# Nanobody variants against the flavoprotein NrdI

The target is NrdI, the class Ib ribonucleoside-diphosphate reductase assembly flavoprotein from Bacillaceae: MLIVAYASLTGNVRRFIASLDGFESIEISSDTVIKSPFVLITYTTGKGQTPREVVHFLERGDNSKNLKGVIGSGNRNWGRNFCKGAKSVSSFYNVPLIHEFEMSGSLDDISIVTDKLKELKGRCKIDKMDTTE

The starting binder is a 120-residue nanobody: EVQLLESGGGEVQPGGSLRLSCAASGFTFSSSKLSWYRQAPGKQREWVSVIDVNGGTNYAESVKGRFTISRDNAKNTLYLQMSSLRAEDTAVYYCARIYFMSDTKELASWGQGTLVTVKP

This is the structural model for those sequences.
Amino acid sequence: MLIVAYASLTGNVRRFIASLDGFESIEISSDTVIKSPFVLITYTTGKGQTPREVVHFLERGDNSKNLKGVIGSGNRNWGRNFCKGAKSVSSFYNVPLIHEFEMSGSLDDISIVTDKLKELKGRCKIDKMDTTE
Amino acid sequence: EVQLLESGGGEVQPGGSLRLSCAASGFTFSSSKLSWYRQAPGKQREWVSVIDVNGGTNYAESVKGRFTISRDNAKNTLYLQMSSLRAEDTAVYYCARIYFMSDTKELASWGQGTLVTVKP
């Protein structure tokens, strides 16, 4: 129902995903197609950019229509570039920046994200019932 | 191939109204971020309004409350309803499809433009 799409370079996001229970996850590539509502978790490149595979994925077909929010992984040593890859997605597609965490995240990060994803999953069910069938 | 064709421009008195249209083809219209820009003589092209894939809209401060952007996905057409027009609104108005880019710059496909003249 609600999918967690993610990009991971050094394993930080992948490790965070492994700690999230109750959600189907997909590691994206530029060719990935997601037809269900999803939240994106992405890292930021060394130049403060959204990863190329994320850009190509979101611009492919109708993928961006199903994007409901974005979560960033980053490194606070980068100052204003912290989670800038996720911030750029949030700004361009006008979707919530749900959460930002460092590296692979803390137990608090997992708890916060789990709660927000559960809330969003409930809204997606309500919206589907209201707009279809 | 992306095509964007603006229409609906013309001459109007101050306080008047016009509706601009932009017929689009060559891309998935309903999943695209779309925008209006304008360029007055001797000035740089400036952003006017945007409508995102979710239907959310935003406006430049100078047109907020006077202009309304909308889209008809069934007709592949973007609109700009302009009211309370002023002399400073005189410009060539461009329809644009906006692409997401890695380096925070936005790449756009542009139409040829339609001229709006507000007589003093």

The site on the target combines helical residues, including V55, E59, K65, F92 and Y93, with loops around T50, D62 and N94. Numbering is sequential along each chain and follows no antibody scheme. All structures and binding outcomes here are computer predictions, not measurements. Each round edits the working design, the best nanobody so far, and is compared with it.

## CDR1 and the target's D62 loop

What does S31L do to the starting design?

Prediction: It is expected to reduce affinity sharply. Binder S31 hydrogen-bonds to target D62 and the G61 backbone, and rests against K65. Leucine is bulkier and lacks the hydroxyl, which may explain the loss, but the variant cannot be placed reliably on the target.

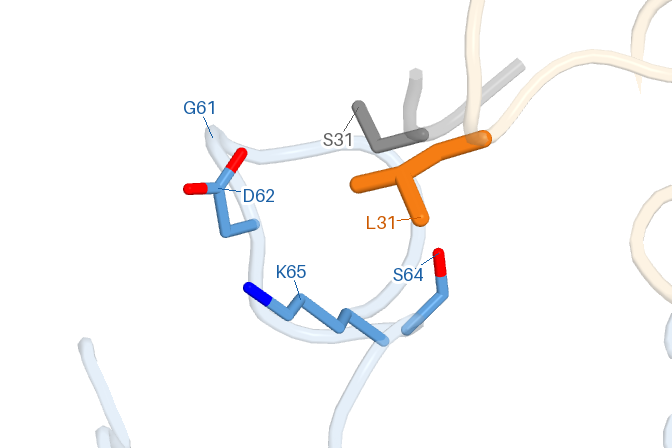
S31L near target G61, D62, S64 and K65, with the old side chain in gray, the new one in orange and target residues in blue. Here and below, any dashes link polar atoms that lie close in one sampled model; the text follows the consensus of the predictions, so the two can differ.

How do S30Y and S31I fare together?

Prediction: The pair makes a poorer predicted binder. Binder S30 only grazes target K65, so losing the S31 hydroxyl is a plausible cause. The binding geometry is uncertain, however, and the two effects cannot be separated.

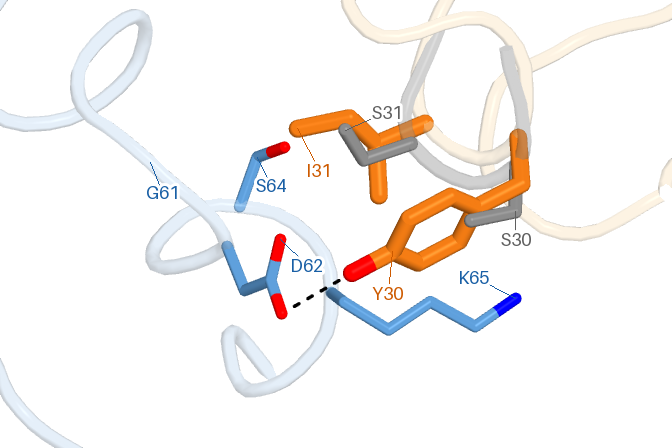
S30Y and S31I beside target G61, D62, S64 and K65.

What about S30D with S31R?

Prediction: Expected affinity falls steeply, and the starting design stays. Arginine could in principle pair with target D62, but no dependable complex emerges. Its length may be awkward here, or the new aspartate may repel D62.

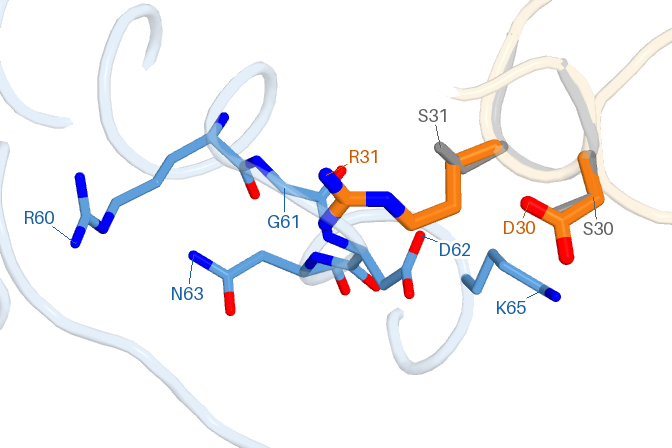
S30D and S31R, laid onto the earlier design's pose, near target R60, G61, D62 and K65.

## CDR3 along the target's helices and T50 loop

What follows from S102H?

Prediction: Expected affinity is about the same, and the edit is not kept. Binder S102 lightly brushes target Q49, T50 and V55, whereas histidine lies against Q49 and R52 and hydrogen-bonds to both. The added contacts bring no clear benefit, perhaps because they replace bonds to water.

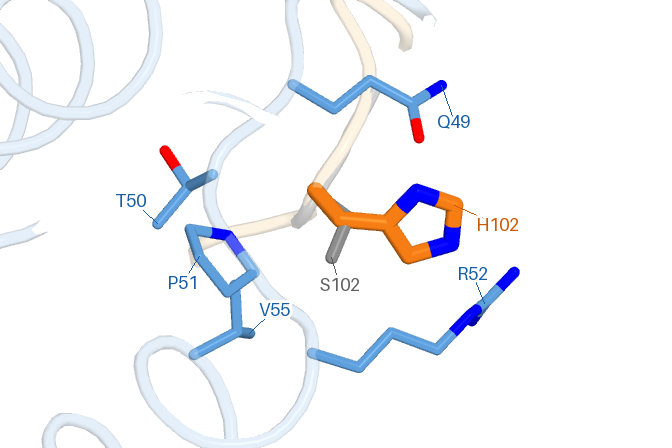
S102H among target Q49, T50, R52 and V55.

How does the design respond to I98L and M101W?

Prediction: It becomes a much poorer predicted binder, with no trustworthy placement. Before the edits, binder I98 sits against target F92, and M101 just reaches target V55. Altered branching or the large indole ring could upset the fit, but this round cannot say which.

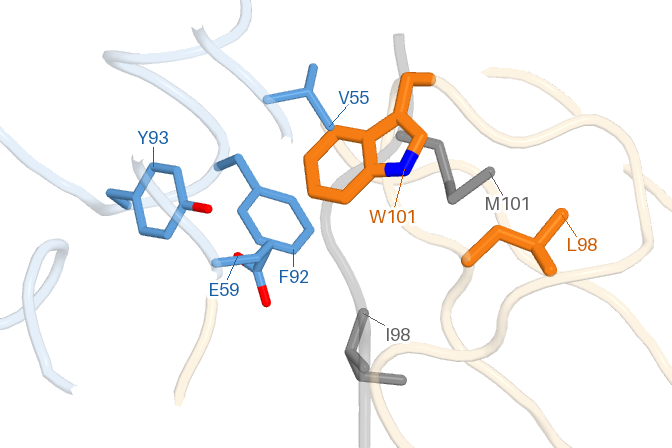
I98L and M101W with target V55, E59, F92 and Y93.

What is the effect of T104G?

Prediction: This edit is expected to enhance affinity, and it joins the working design. Binder T104 has no lasting target contact, and glycine only skims target S88. Nearby, binder S102 gains a backbone-to-backbone hydrogen bond with target T50. Glycine allows backbone angles that threonine resists, so it may let CDR3 settle against that loop.

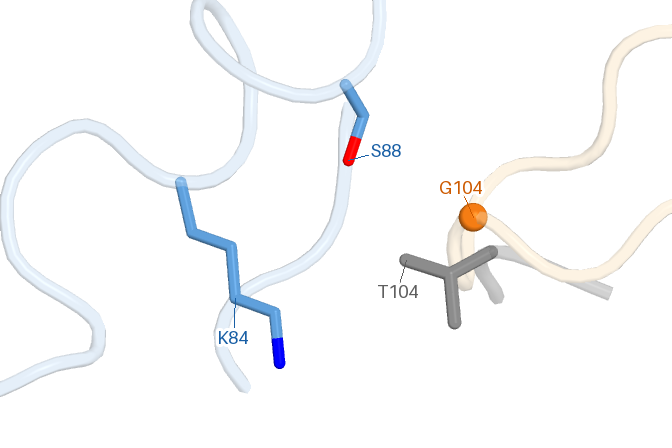
T104G near target K84 and S88.

## The target's stretch from E59 to K65

What happens with S31T?

Prediction: The variant is a poorer predicted binder. Like serine in the working design, threonine touches target D62 and K65, but the hydrogen bond to the G61 backbone disappears. Binder F100 also loses its packing against target E59. The extra methyl group may keep the hydroxyl from lining up.

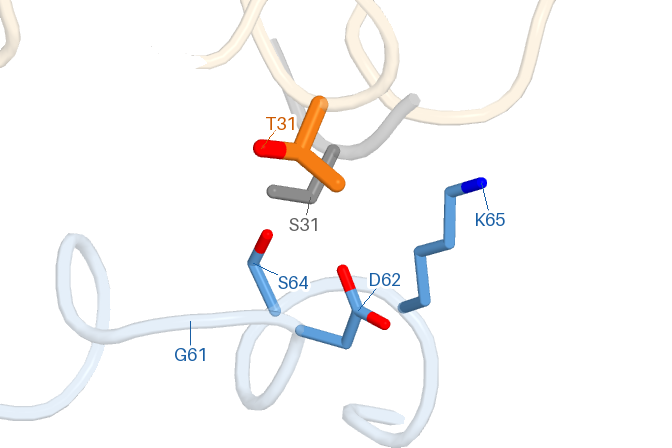
S31T beside target G61, D62, S64 and K65.

How does R97N in CDR3 compare?

Prediction: It is expected to reduce affinity greatly. Binder R97 forms a salt bridge with target E59 in the working design. Asparagine is shorter and uncharged, so losing that pairing is a likely cause, though the variant's own contacts are uncertain.

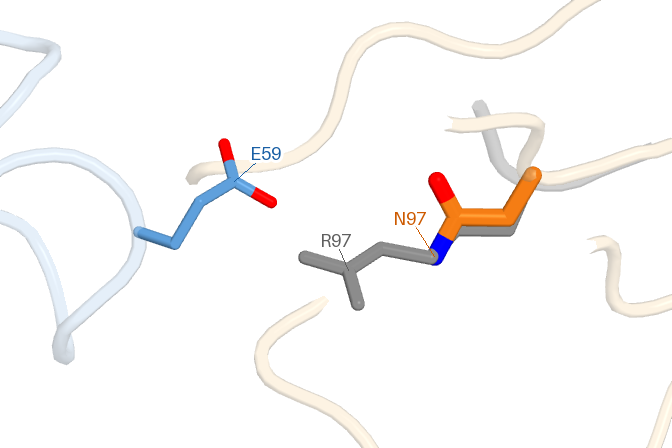
R97N, laid onto the earlier design's pose, with target E59.

What does S31G change?

Prediction: It gives a better predicted binder and is carried forward. Serine's contacts with target G61, D62 and K65 give way to hydrogen bonds from the glycine backbone to target D62 and S64. Binder T28 now meets target G61, and the backbone of binder F100 bonds to target E59. Removing the side chain may let the main chain approach more closely, which would also fit the poorer results with larger residues here.

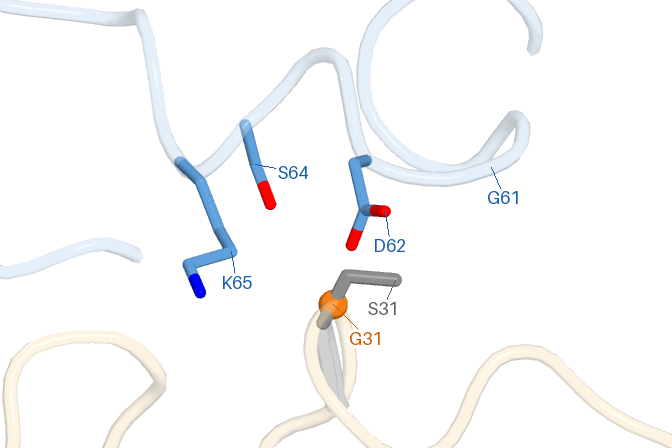
S31G next to target G61, D62, S64 and K65.

## The aromatic patch at target F92 and Y93

What comes of pairing I98Y with F100L?

Prediction: Modelled affinity drops a long way. Tyrosine keeps position 98 against target F92. Binder F100, however, spans target T50, V55, E59, S88, V89, F92 and Y93, while leucine reaches only V89 and F92 and loses the backbone bond to E59. Binder G31, K33 and D103 lose contacts too. The missing phenyl ring is a likely contributor, but neither edit is tested alone.

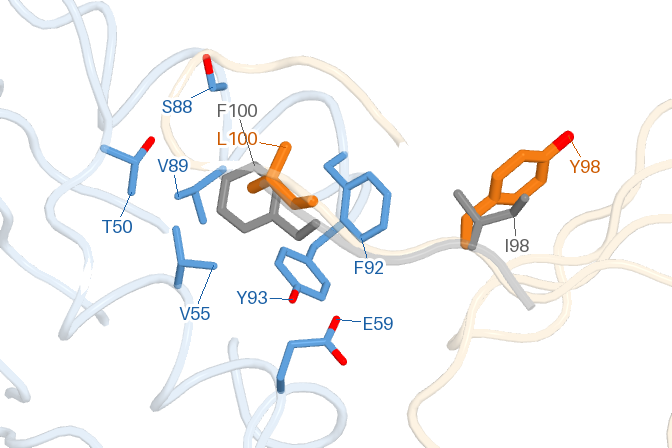
I98Y and F100L among target V55, E59, V89, F92 and Y93.

How do D52F and V53Q in CDR2 fare?

Prediction: Together they are expected to enhance affinity, and both enter the working design. Binder D52 hydrogen-bonds to target N94, whereas phenylalanine lies against F92, Y93 and N94. Glutamine keeps valine's contact with target K65 and adds S64 and Y93, and binder N54 gains a hydrogen bond to the target's N94 backbone. A ring plausibly suits the aromatic patch and a long polar side chain its border, although neither edit can take sole credit.

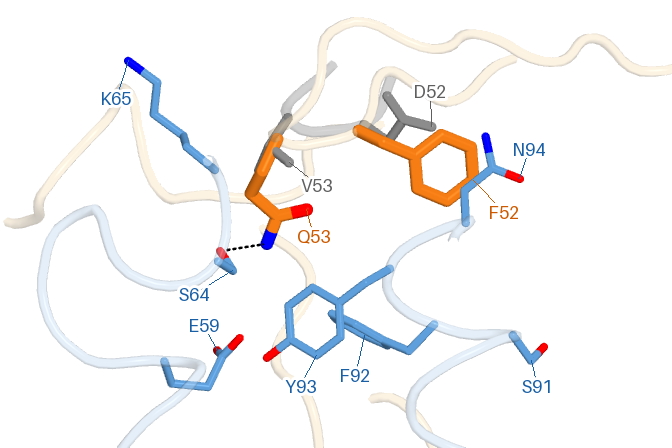
D52F and V53Q with target S64, K65, F92, Y93 and N94.

What if those positions change again, through F52L and Q53L?

Prediction: The result is a far poorer predicted binder. Binder L52 keeps only target N94, giving up both aromatic neighbours, and L53 loses target K65. The hydrogen bonds from binder G31 and N54 also vanish. Hydrophobic character alone appears insufficient at this pair of positions.

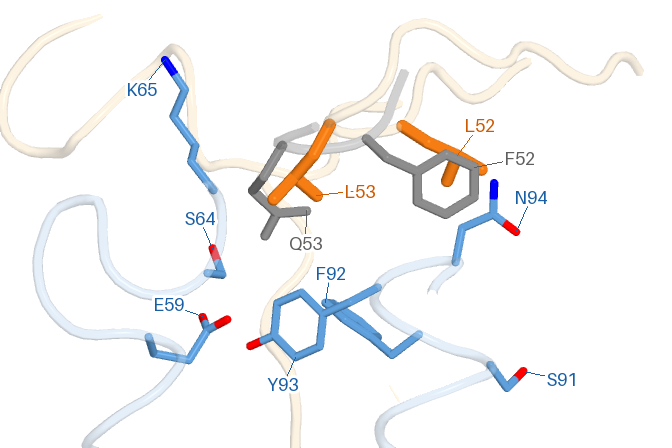
F52L and Q53L beside target S64, K65, F92, Y93 and N94.

And Q53L by itself?

Prediction: The single edit is expected to reduce affinity markedly, so it could account for the previous round without F52L. Leucine touches target S64, K65 and Y93 just as glutamine does, leaving the loss unexplained by contacts. An amide may simply suit these partly polar surroundings better.

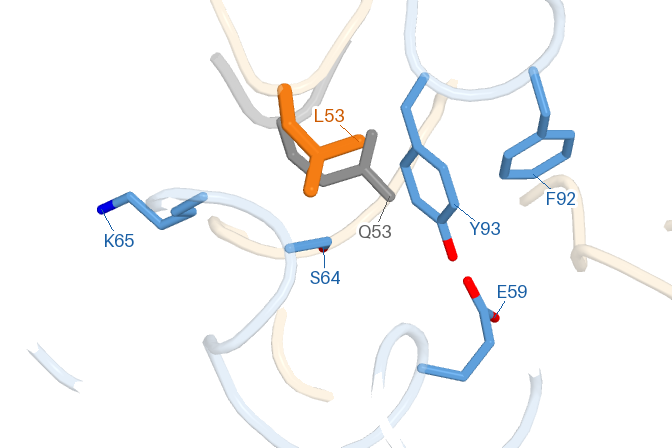
Q53L near target S64, K65 and Y93.

What does K33I in CDR1 do?

Prediction: It makes a much poorer predicted binder, whose position on the target is unresolved. Binder K33 lies along target F92 and hydrogen-bonds to its backbone. Lysine offers both a long hydrocarbon stem and a donor at its tip, a combination that isoleucine probably cannot replace.

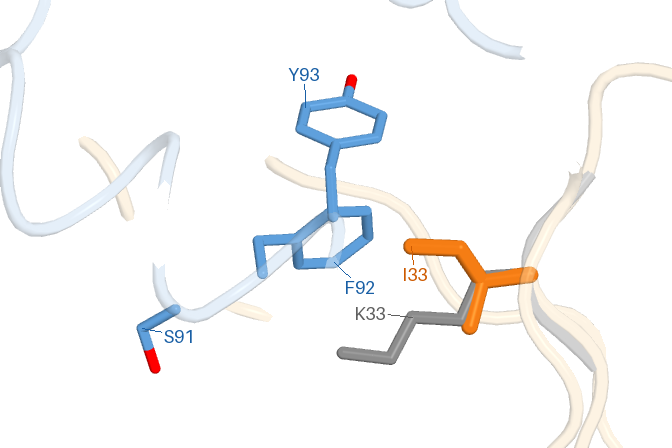
K33I, laid onto the earlier design's pose, by target S91, F92 and Y93.

## The rim and centre of the site

How does G31Y combine with N54Y?

Prediction: A large loss of affinity is expected. Binder Y31 leans on target G61 and D62 without glycine's backbone bond to D62. Binder Y54 gives up the bond to target N94 and finds no stable partner, while binder T28, S30 and F52 also lose contacts. Either bulky ring may disturb the seating of the loops.

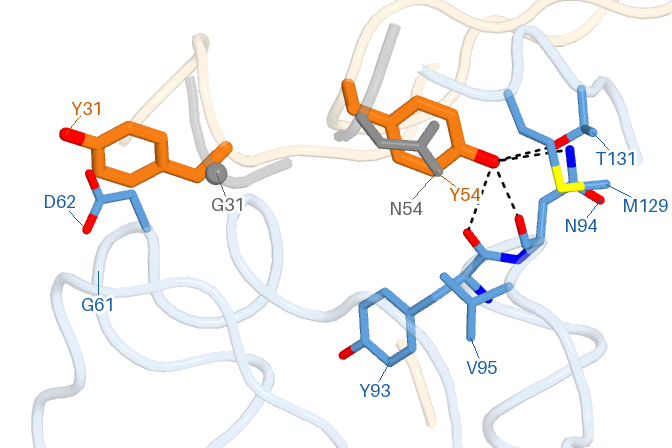
G31Y and N54Y with target G61, D62, Y93 and N94.

What is the effect of F100V?

Prediction: This variant is a far poorer predicted binder. Valine retains the backbone bond to target E59, but of phenylalanine's broad footprint only E59 and F92 remain. Binder S102 loses its hold on target Q49 and T50 and meets R52 instead, while the binder's D103 backbone bonds to target Q49. Valine seems too small to span the space between the helices.

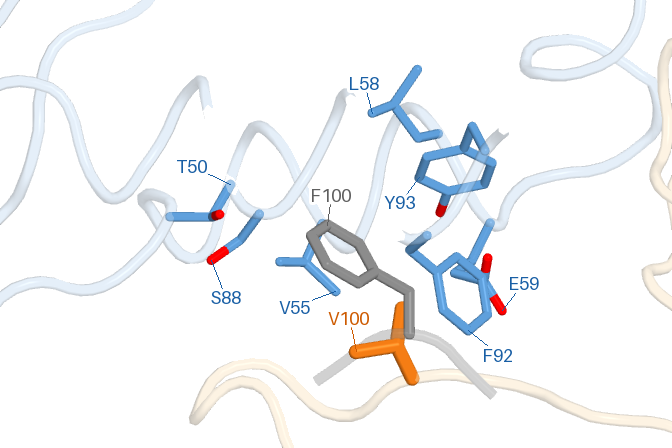
F100V among target T50, V55, E59, F92 and Y93.

What happens with I98M?

Prediction: Expected affinity is essentially unchanged, and isoleucine stays. Methionine preserves the contact with target F92, suggesting some tolerance of shape. Binder F52 loses its contact with target F92, and binder N54 its bond to target N94, with no evident net cost.

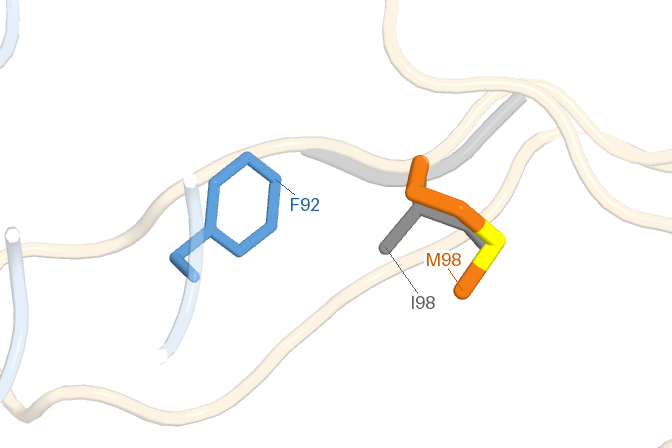
I98M beside target F92.

## The interface as a whole

The best design carries S31G, D52F, V53Q and T104G, has a confidently modelled interface, and is a far better predicted binder than the start.

Its sequence is: EVQLLESGGGEVQPGGSLRLSCAASGFTFSGSKLSWYRQAPGKQREWVSVIFQNGGTNYAESVKGRFTISRDNAKNTLYLQMSSLRAEDTAVYYCARIYFMSDGKELASWGQGTLVTVKP

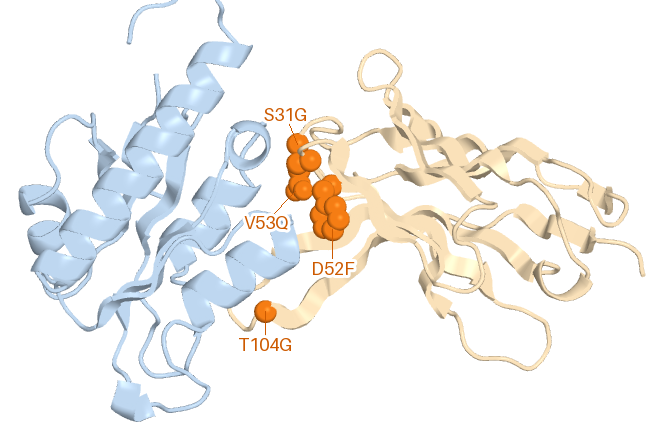
The final complex, with the target in pale blue, the binder in pale orange and side chains that differ from the start as orange spheres.

The predictions favor a binder that surrounds target F92 and Y93. Binder F100 supplies a broad aromatic contact, K33 reaches the target's F92 backbone, and position 98 accepts isoleucine or methionine. In CDR2, they favor aromatic F52 together with polar Q53, with N54 bonding to the target's N94 backbone. Arginine is preferred to asparagine at binder position 97, although its salt bridge is not among the final design's contacts.

At the rim, the predictions favor glycine at binder positions 31 and 104, accompanied by backbone hydrogen bonds from G31 to target D62 and from S102 to target T50. They disfavor enlarging binder position 31, shrinking F100, or replacing K33 or Q53 with a branched hydrophobic side chain.